The target was cell division protein ZapA: MSTQAVEIQVLGRILKVNCPTGQEDALREAAKDFDQRLQDLSERTKINNAEQLLMFTGLNICNELHQQRHEQQGNDSNLSNRINALAESLDKALQNQPKR

The starting nanobody, numbered sequentially along its chain, was: QLQLVETGGGLVKPGGSLRLSCVVSGFIVKVHLMAWVRQAPGKELEWVSTILSLLGATYYEDSVRGRFTISTDNAKNTLYLQMSSLKPEDTAVYYCARERQIKKGGSRVLDPWGQGTQVTVSS

Predicted complex (target, then binder):
Amino acid sequence: MSTQAVEIQVLGRILKVNCPTGQEDALREAAKDFDQRLQDLSERTKINNAEQLLMFTGLNICNELHQQRHEQQGNDSNLSNRINALAESLDKALQNQPKR
Amino acid sequence: QLQLVETGGGLVKPGGSLRLSCVVSGFIVKVHLMAWVRQAPGKELEWVSTILSLLGATYYEDSVRGRFTISTDNAKNTLYLQMSSLKPEDTAVYYCARERQIKKGGSRVLDPWGQGTQVTVSS
């Protein structure tokens, strides 16, 4: 399957991503959606730290995805426990940030 | 299945206090924007407060700042609103909700939200 390099922009950073031919617009739309989430979070919270914005947004999306899988599969709480563990690890990584 | 269940509403005299609780199942409160919103009879929905527990950030509508405190108990996956110095204009149905990061048309997007709990402040 052939691929094409596509440029996307997230928080003002240019990324080049190899993309299967025919998927370029879907990738650009996903990147635009992701960047809009980051921009809206930053505006709402007045947080400008890229790591905090990316980490929160990533965990937010990931938890929503895992919640959807739990509903479809009728799964137990194991995924929720793993997400909680990751969120606690992120708390520790962010502790050298000013607290309000 | 996502559920948000508010409790703690009731009738209280002006100057009184109430604590609202919202037990959440189906998603992790700590990694979402969580909000309290309210609607008084015949009025539009009004945003009250938002918390971003993971990053330690809280935000309040001007008329409640200093009187209301939003918080979470992440171990219980529960959102709280501590209301003090209550006024008759605080009378409303209070809803807890997950607030989306993306706004639409400049408006907050709340999905999901609970069925609400009535707060009535009256002599």
């Amino acid at each position: 399957m052939s691929t094409q390099a596509v440029e996307i922009q997230v928080l003002g950073r240019i990324l080049k991503v190899n993309c299967p031919t025919g998927q370029e617009d879907a990738l650009r739309e996903a990147a635009k959606d992701f960047d809009q989430r980051l921009q809206d979070l930053s505006e709402r919270t007045k947080i400008n730290n890229a790591e905090q914005l990316l980490m929160f947004t990533g965990l937010n999306i990931c938890n929503e995805l895992h919640q959807q899988r739990h509903e479809q599969q009728g799964n137990d709480s194991n995924l929720s426990n793993r997400i909680n563990a990751l969120a606690e690890s992120l708390d520790k990584a962010l502790q050298n940030q000013p607290k309000r | 299945q996502l559920q948000l269940v508010e409790t703690g509403g009731g009738l209280v005299k002006p100057g009184g206090s109430l604590r609202l609780s919202c037990v959440v199942s189906g998603f992790i409160v700590k990694v979402h924007l969580m909000a309290w919103v309210r609607q008084a009879p015949g009025k539009e929905l009004e945003w009250v407060s938002t918390i971003l527990s993971l990053l330690g950030a809280t935000y309040y509508e001007d008329s409640v700042r200093g009187r209301f405190t939003i918080s979470t108990d992440n171990a219980k996956n529960t959102l709280y609103l501590q209301m003090s110095s209550l006024k008759p204009e605080d009378t409303a149905v209070y809803y807890c909700a997950r607030e989306r990061q993306i706004k639409k048309g400049g408006s907050r997007v709340l999905d999901p939200w609970g069925q609400g709990t009535q707060v009535t402040v009256s002599s």

All structures and outcomes were computed, not measured, with each swap judged from the predicted interface.

The first trial made three swaps in the binder's CDR3, p.Gln101Leu, p.Lys103Arg and p.Lys104Arg, and predicted binding was greatly improved. The starting design could not be placed reliably on ZapA, whereas the variant packed Leu101 against target Asp40, Leu41 and Arg44. The new arginines only grazed the same helix, around Gln36. A hydrophobic foothold at position 101 was therefore a plausible cause, although no swap was tested alone. This variant became the parent, the best design so far and the basis for further swaps.

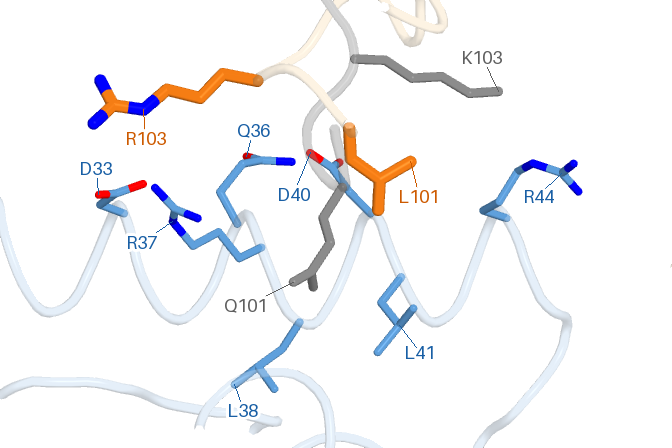
The swaps p.Gln101Leu and p.Lys103Arg, with old side chains in gray, new ones in orange, and target residues including Gln36, Asp40, Leu41 and Arg44 in blue. Here and below, any dashes link polar atoms that lie close in one sampled model; a bond that most other predictions lack is treated as absent in the text.

With p.Ile28Tyr in CDR1 and p.Glu99Asp in CDR3, the second trial scored far below the parent. Binder Ile28 had packed against target Asn63 and made a backbone hydrogen bond to it, while binder Glu99 had formed a salt bridge with target Arg44. The variant had no dependable placement. Tyrosine may have been too bulky, or aspartate too short to reach the arginine despite keeping the charge.

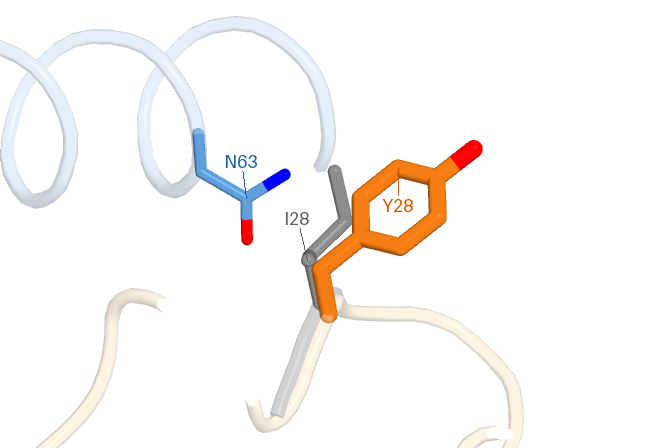
The swap p.Ile28Tyr beside target Asn63, with the variant laid onto the parent's pose.

The third trial combined p.His32Lys in CDR1 with p.Thr50Glu and p.Leu55His in CDR2, and the predicted effect was strongly negative. In the parent, His32 hydrogen-bonded to target Asn60 and Asn63, Thr50 hydrogen-bonded to target Arg44, and Leu55 lay against target Ile47 and Gln52. The model could no longer settle on a complex. Longer, charged side chains may have misplaced the hydrogen-bonding groups, and histidine may have suited the isoleucine less well than leucine did.

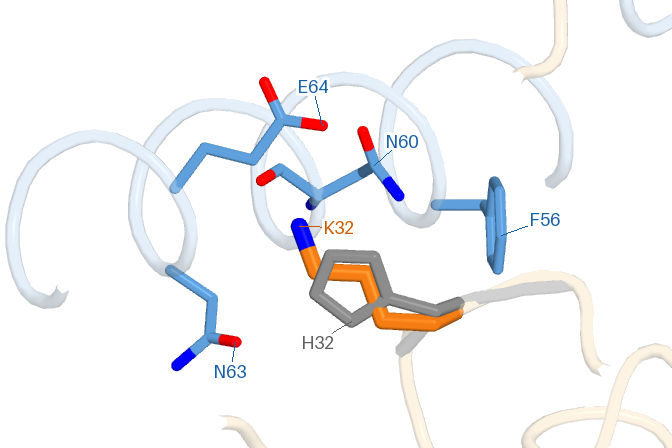
The swap p.His32Lys overlaid on the parent's pose, near target Phe56, Asn60, Asn63 and Glu64.

In the fourth trial, the CDR1 swaps p.Ile28Thr, p.Val31Asp and p.His32Phe made the nanobody much less likely to bind, by the model. Binder Ile28 and Val31 had both rested on target Asn63, and the valine also met target Leu59. No convincing pose remained. Aspartate would have put a charge beside that leucine, and phenylalanine could not supply histidine's side-chain hydrogen bonds, so either might have contributed.

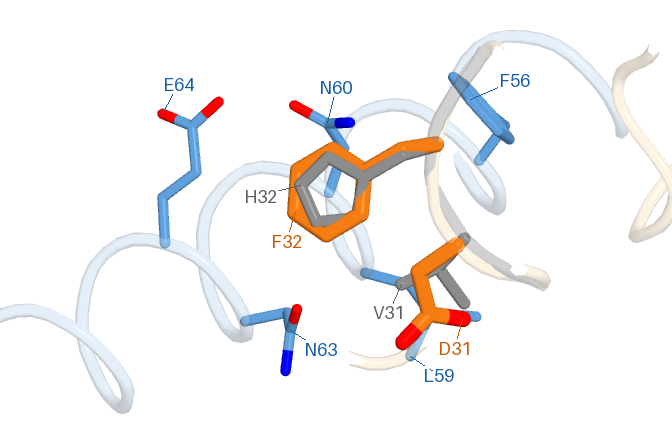
The swaps p.Val31Asp and p.His32Phe overlaid on the parent's pose, facing target Leu59, Asn60 and Asn63.

The fifth trial introduced p.Phe27Glu and p.His32Leu in CDR1 and p.Ile102His in CDR3; predicted binding was sharply reduced. Binder Phe27 and Ile102 had only brushed target Asn63 and Asp40, respectively, yet the variant could not be positioned with confidence. Removal of the hydrogen bonds from binder His32 to the target's asparagines was the most evident explanation, though an unproven one.

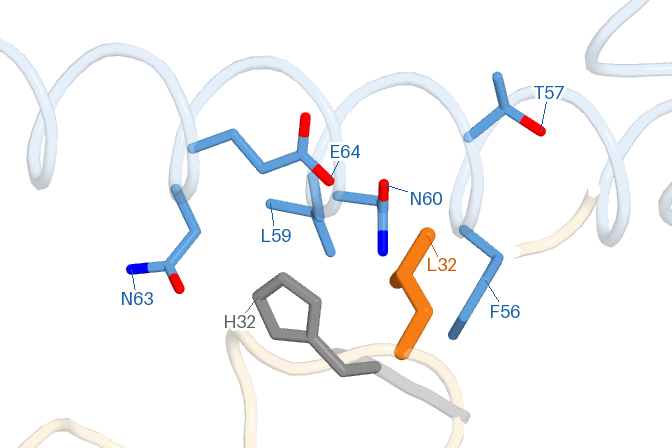
The swap p.His32Leu superposed on the parent's pose, with target Phe56, Asn60, Asn63 and Glu64.

For the sixth trial, p.Gly26Ala in CDR1 accompanied p.Leu55Arg and p.Tyr59Asp in CDR2, and the variant scored far below the parent. Binder Gly26 had scarcely reached target Gln67, but Leu55 had packed against target Ile47 and Gln52, and Tyr59 had covered target Thr45 and hydrogen-bonded to its backbone. Replacing those packing surfaces with charges may explain why no reliable complex emerged. The parent was still the design from the first trial.

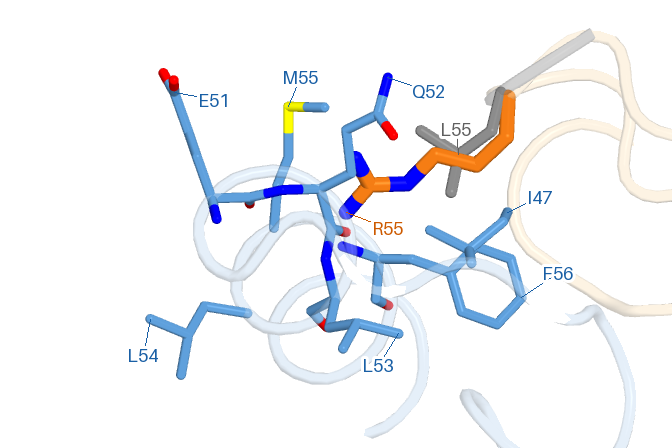
The swap p.Leu55Arg laid onto the parent's pose, among target Ile47, Gln52, Met55 and Phe56.

The seventh trial paired p.Ala57Lys in CDR2 with p.Arg103Lys in CDR3, and the predicted effect was positive. Binder Ala57 had made no consistent contact, whereas the longer Lys57 reached target Ile47. Lys103, the starting residue restored, replaced arginine's glancing contacts with a backbone hydrogen bond to target Asp40 and a salt bridge to target Glu43. Among other adjustments, binder Leu101 left target Asp40 for Thr57 and Asn60. Either swap could have helped, and both were carried forward.

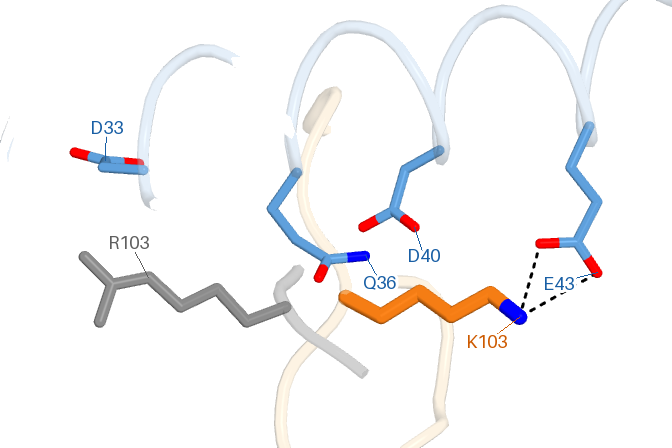
The swap p.Arg103Lys alongside target Asp33, Gln36, Asp40 and Glu43.

The eighth trial, p.His32Ile with p.Lys103Asn, greatly reduced predicted binding. Binder Ile32 merely skimmed the target asparagines to which histidine had hydrogen-bonded. Binder Asn103 kept the backbone bond to target Asp40 and met target Gln36, but had no charge to pair with target Glu43. The pose shifted, and the salt bridge from binder Arg100 to target Glu64 also disappeared. New packing elsewhere apparently did not offset these polar losses.

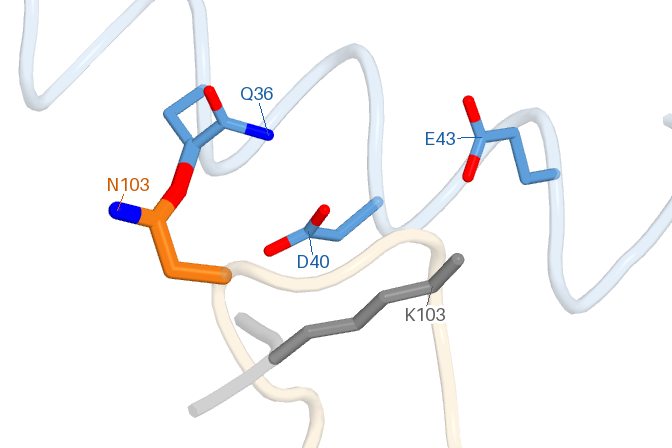
The swap p.Lys103Asn with target Gln36, Asp40 and Glu43.

In the ninth trial, CDR3 received p.Arg100Leu and p.Lys103Phe, and the model judged the variant far less likely to bind. The parent's arginine and lysine had formed salt bridges with target Glu64 and Glu43, respectively. Hydrophobic replacements offered these acids no countercharge, which probably contributed to the loss of a well-defined pose.

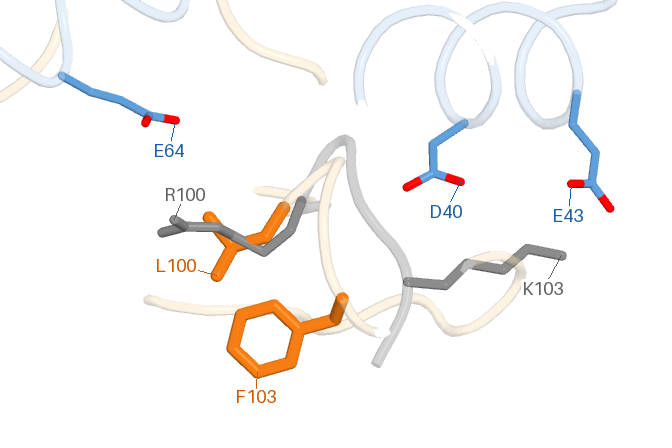
The swaps p.Lys103Phe and p.Arg100Leu, shown with target Asp40, Glu43 and Glu64.

The tenth trial brought together p.Leu55Ile, p.Glu99Ala and p.Leu101Ile, with a strongly negative predicted effect. Binder Leu55 had contacted target Gln52, Glu99 had paired with target Arg44, and Leu101 had lain against target Phe56, Thr57 and Asn60. The variant's placement was uncertain. Alanine could not form the salt bridge, and isoleucine, which branches closer to the backbone than leucine, may also have fitted poorly.

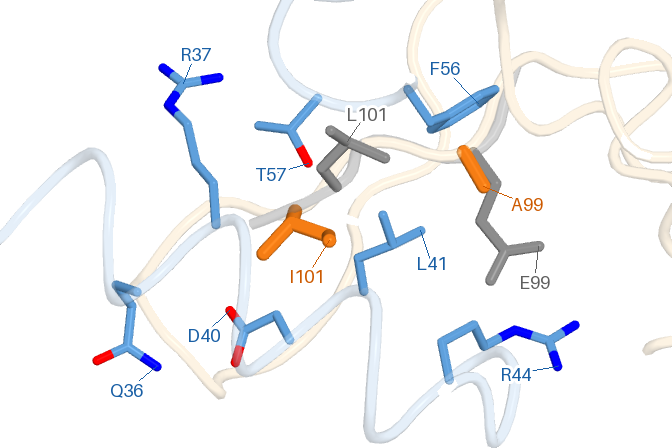
The swaps p.Leu101Ile and p.Glu99Ala overlaid on the parent's pose, near target Leu41, Arg44, Phe56 and Thr57.

Carrying p.Leu52Ala in CDR2 and p.Ile102Leu in CDR3, the eleventh trial scored above the parent. Binder Ala52 gave up most of leucine's contact with target Phe56, while Leu102 packed against target Gln36 and Arg37 as isoleucine had. The gains lay elsewhere: binder Leu55 reached target Ile47 and Phe56, and binder Leu33 reached target Leu41. The smaller alanine may have let its neighbours settle closer, but the swaps were not separated. Both passed into the new parent.

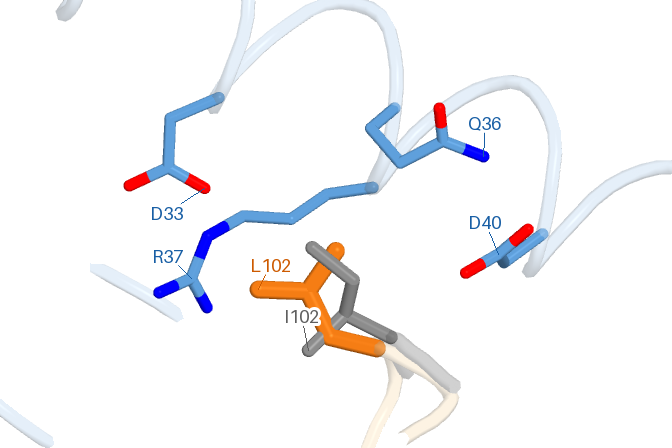
The swap p.Ile102Leu beside target Asp33, Gln36, Arg37 and Asp40.

The twelfth trial tested p.Phe27Gln, p.Ile28His and p.Leu102Tyr, and predicted binding was reduced. Binder His28 kept the backbone bond to target Asn63 but lost the packing, Tyr102 retained target Arg37 but not Gln36, and framework Leu2 came away from target Gln67. These losses seemed to outweigh the new contacts, which included binder Gln27 against target Asn63 and Glu64 and a salt bridge from binder Arg98 to that glutamate.

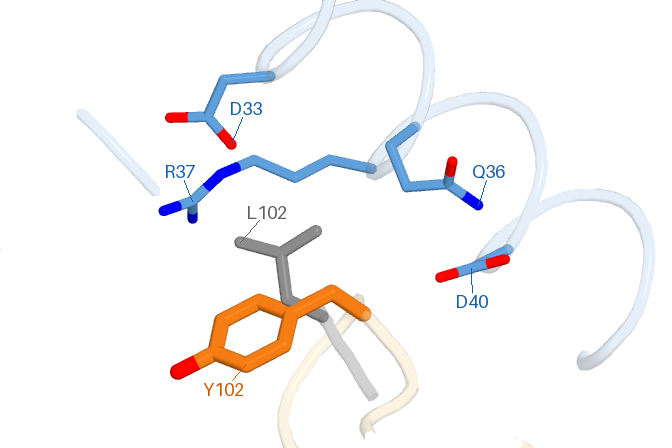
The swap p.Leu102Tyr facing target Asp33, Gln36, Arg37 and Asp40.

In the thirteenth trial, p.Ile28Gln in CDR1 and p.Arg98Gln in CDR3 left the design far less likely to bind, by the model. Binder Gln28 preserved both the packing and the backbone bond at target Asn63, and position 98 lost only a marginal contact with target Gln67. The contacts did not explain so large a decline.

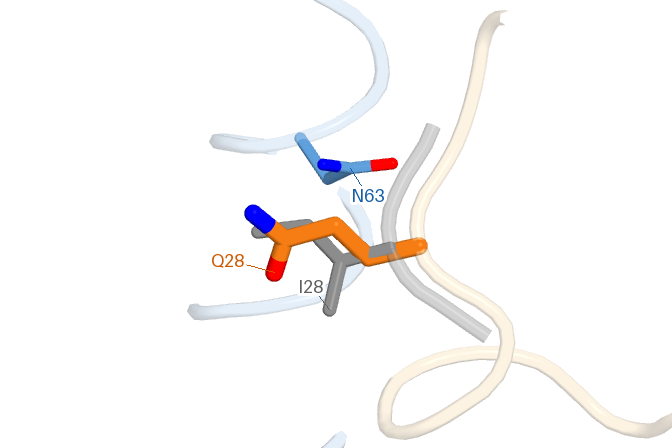
The swap p.Ile28Gln next to target Asn63.

The fourteenth trial joined p.Ile28Pro to p.Arg100Val and scored far below the parent. Proline, which lacks a backbone amide hydrogen, still packed against target Asn63 but no longer hydrogen-bonded to it. Valine could not maintain the salt bridge to target Glu64 and, in a shifted pose, made a backbone bond to target Arg44, from which binder Thr50 separated. Either the lost backbone bond or the lost salt bridge could have let the nanobody move.

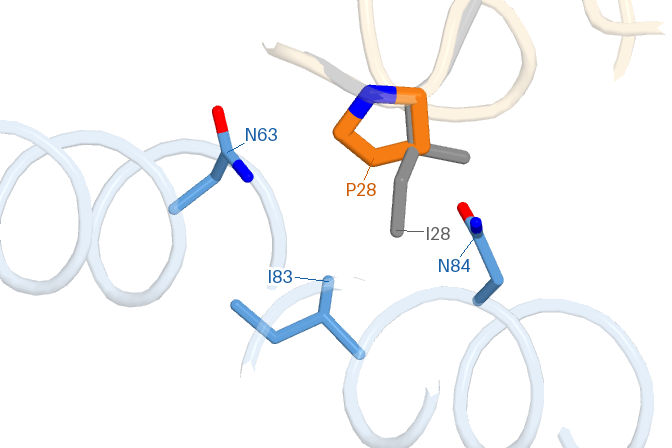
The swap p.Ile28Pro with target Asn63, Ile83 and Asn84, the parent laid onto the variant's pose.

For p.Leu102Pro and p.Lys103Ser, the CDR3 swaps of the fifteenth trial, the predicted effect was negative. Proline gave up leucine's packing against target Gln36 and Arg37, and serine kept neither of lysine's links to target Asp40 and Glu43. Binder Leu101 also moved from target Phe56, Thr57 and Asn60 to Asp40, Leu41 and Arg44, suggesting that its neighbours had helped to position it.

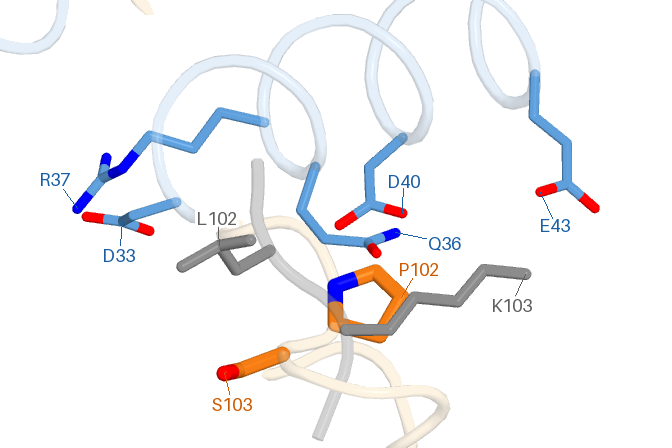
The swaps p.Leu102Pro and p.Lys103Ser near target Gln36, Arg37, Asp40 and Glu43.

The sixteenth trial made the swaps p.Val31Ile and p.Arg100Asn, and predicted binding fell steeply. Binder Ile31 reproduced valine's contacts with target Leu59, Asn60 and Asn63, but Asn100 found no lasting partner in place of target Glu64. This again pointed to the salt bridge, although binder His32 also lost its hydrogen bond to target Asn63, and the larger isoleucine could not be excluded as a cause.

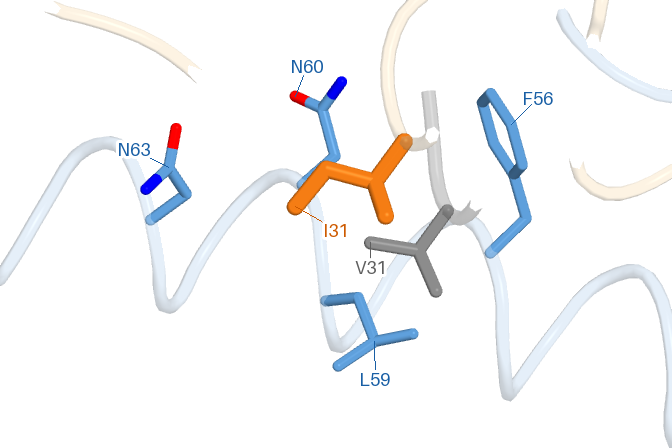
The swap p.Val31Ile among target Phe56, Leu59, Asn60 and Asn63.

With p.Tyr59Phe in CDR2 and p.Arg108Met in CDR3, the seventeenth trial scored below the parent. Phenylalanine still covered target Thr45 but lacked the hydroxyl to bond with its backbone. Methionine removed a positive charge close to target Arg44, yet also lost the packing that binder Arg108 had made there. Any relief from repulsion was apparently too small to compensate.

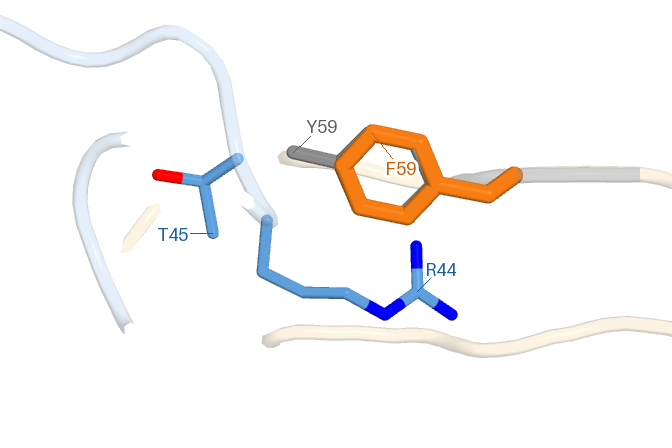
The swap p.Tyr59Phe by target Arg44 and Thr45, with the parent laid onto the variant's pose.

The best design overall came from the eleventh trial. It differed from the start by p.Leu52Ala, p.Ala57Lys, p.Gln101Leu, p.Ile102Leu and p.Lys104Arg and was far more likely to bind, by the model, although its interface was predicted with only moderate confidence.

Its sequence was: QLQLVETGGGLVKPGGSLRLSCVVSGFIVKVHLMAWVRQAPGKELEWVSTIASLLGKTYYEDSVRGRFTISTDNAKNTLYLQMSSLKPEDTAVYYCARERLLKRGGSRVLDPWGQGTQVTVSS

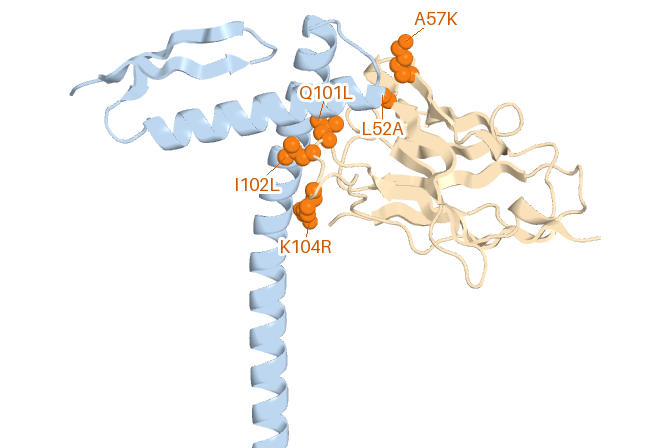
The whole final complex, with ZapA in pale blue, the nanobody in pale orange, and side chains that differ from the start as orange spheres.

Taken together, the predictions favored a binder that matched the charges on ZapA's helices: Glu99 opposite target Arg44, Arg100 opposite target Glu64, and Lys103 opposite target Glu43. They also favored hydrogen-bonding side chains, with His32 serving target Asn60 and Asn63, Thr50 serving target Arg44, and Tyr59 reaching the backbone of target Thr45. Aliphatic residues supplied much of the packing. Binder Ile28 and Val31 covered target Asn63, binder leucines 33, 54, 55 and 101 gathered around target Phe56, and binder Leu102 met target Gln36 and Arg37. A small residue at binder position 52 and a lysine at 57 suited this arrangement.

Because every trial changed several residues, these preferences remained inferences. The predictions nevertheless argued against shortening or neutralizing the salt-bridge partners, replacing binder His32 or Ile28, introducing charge at binder positions 31, 55 or 59, and placing proline at 28 or 102.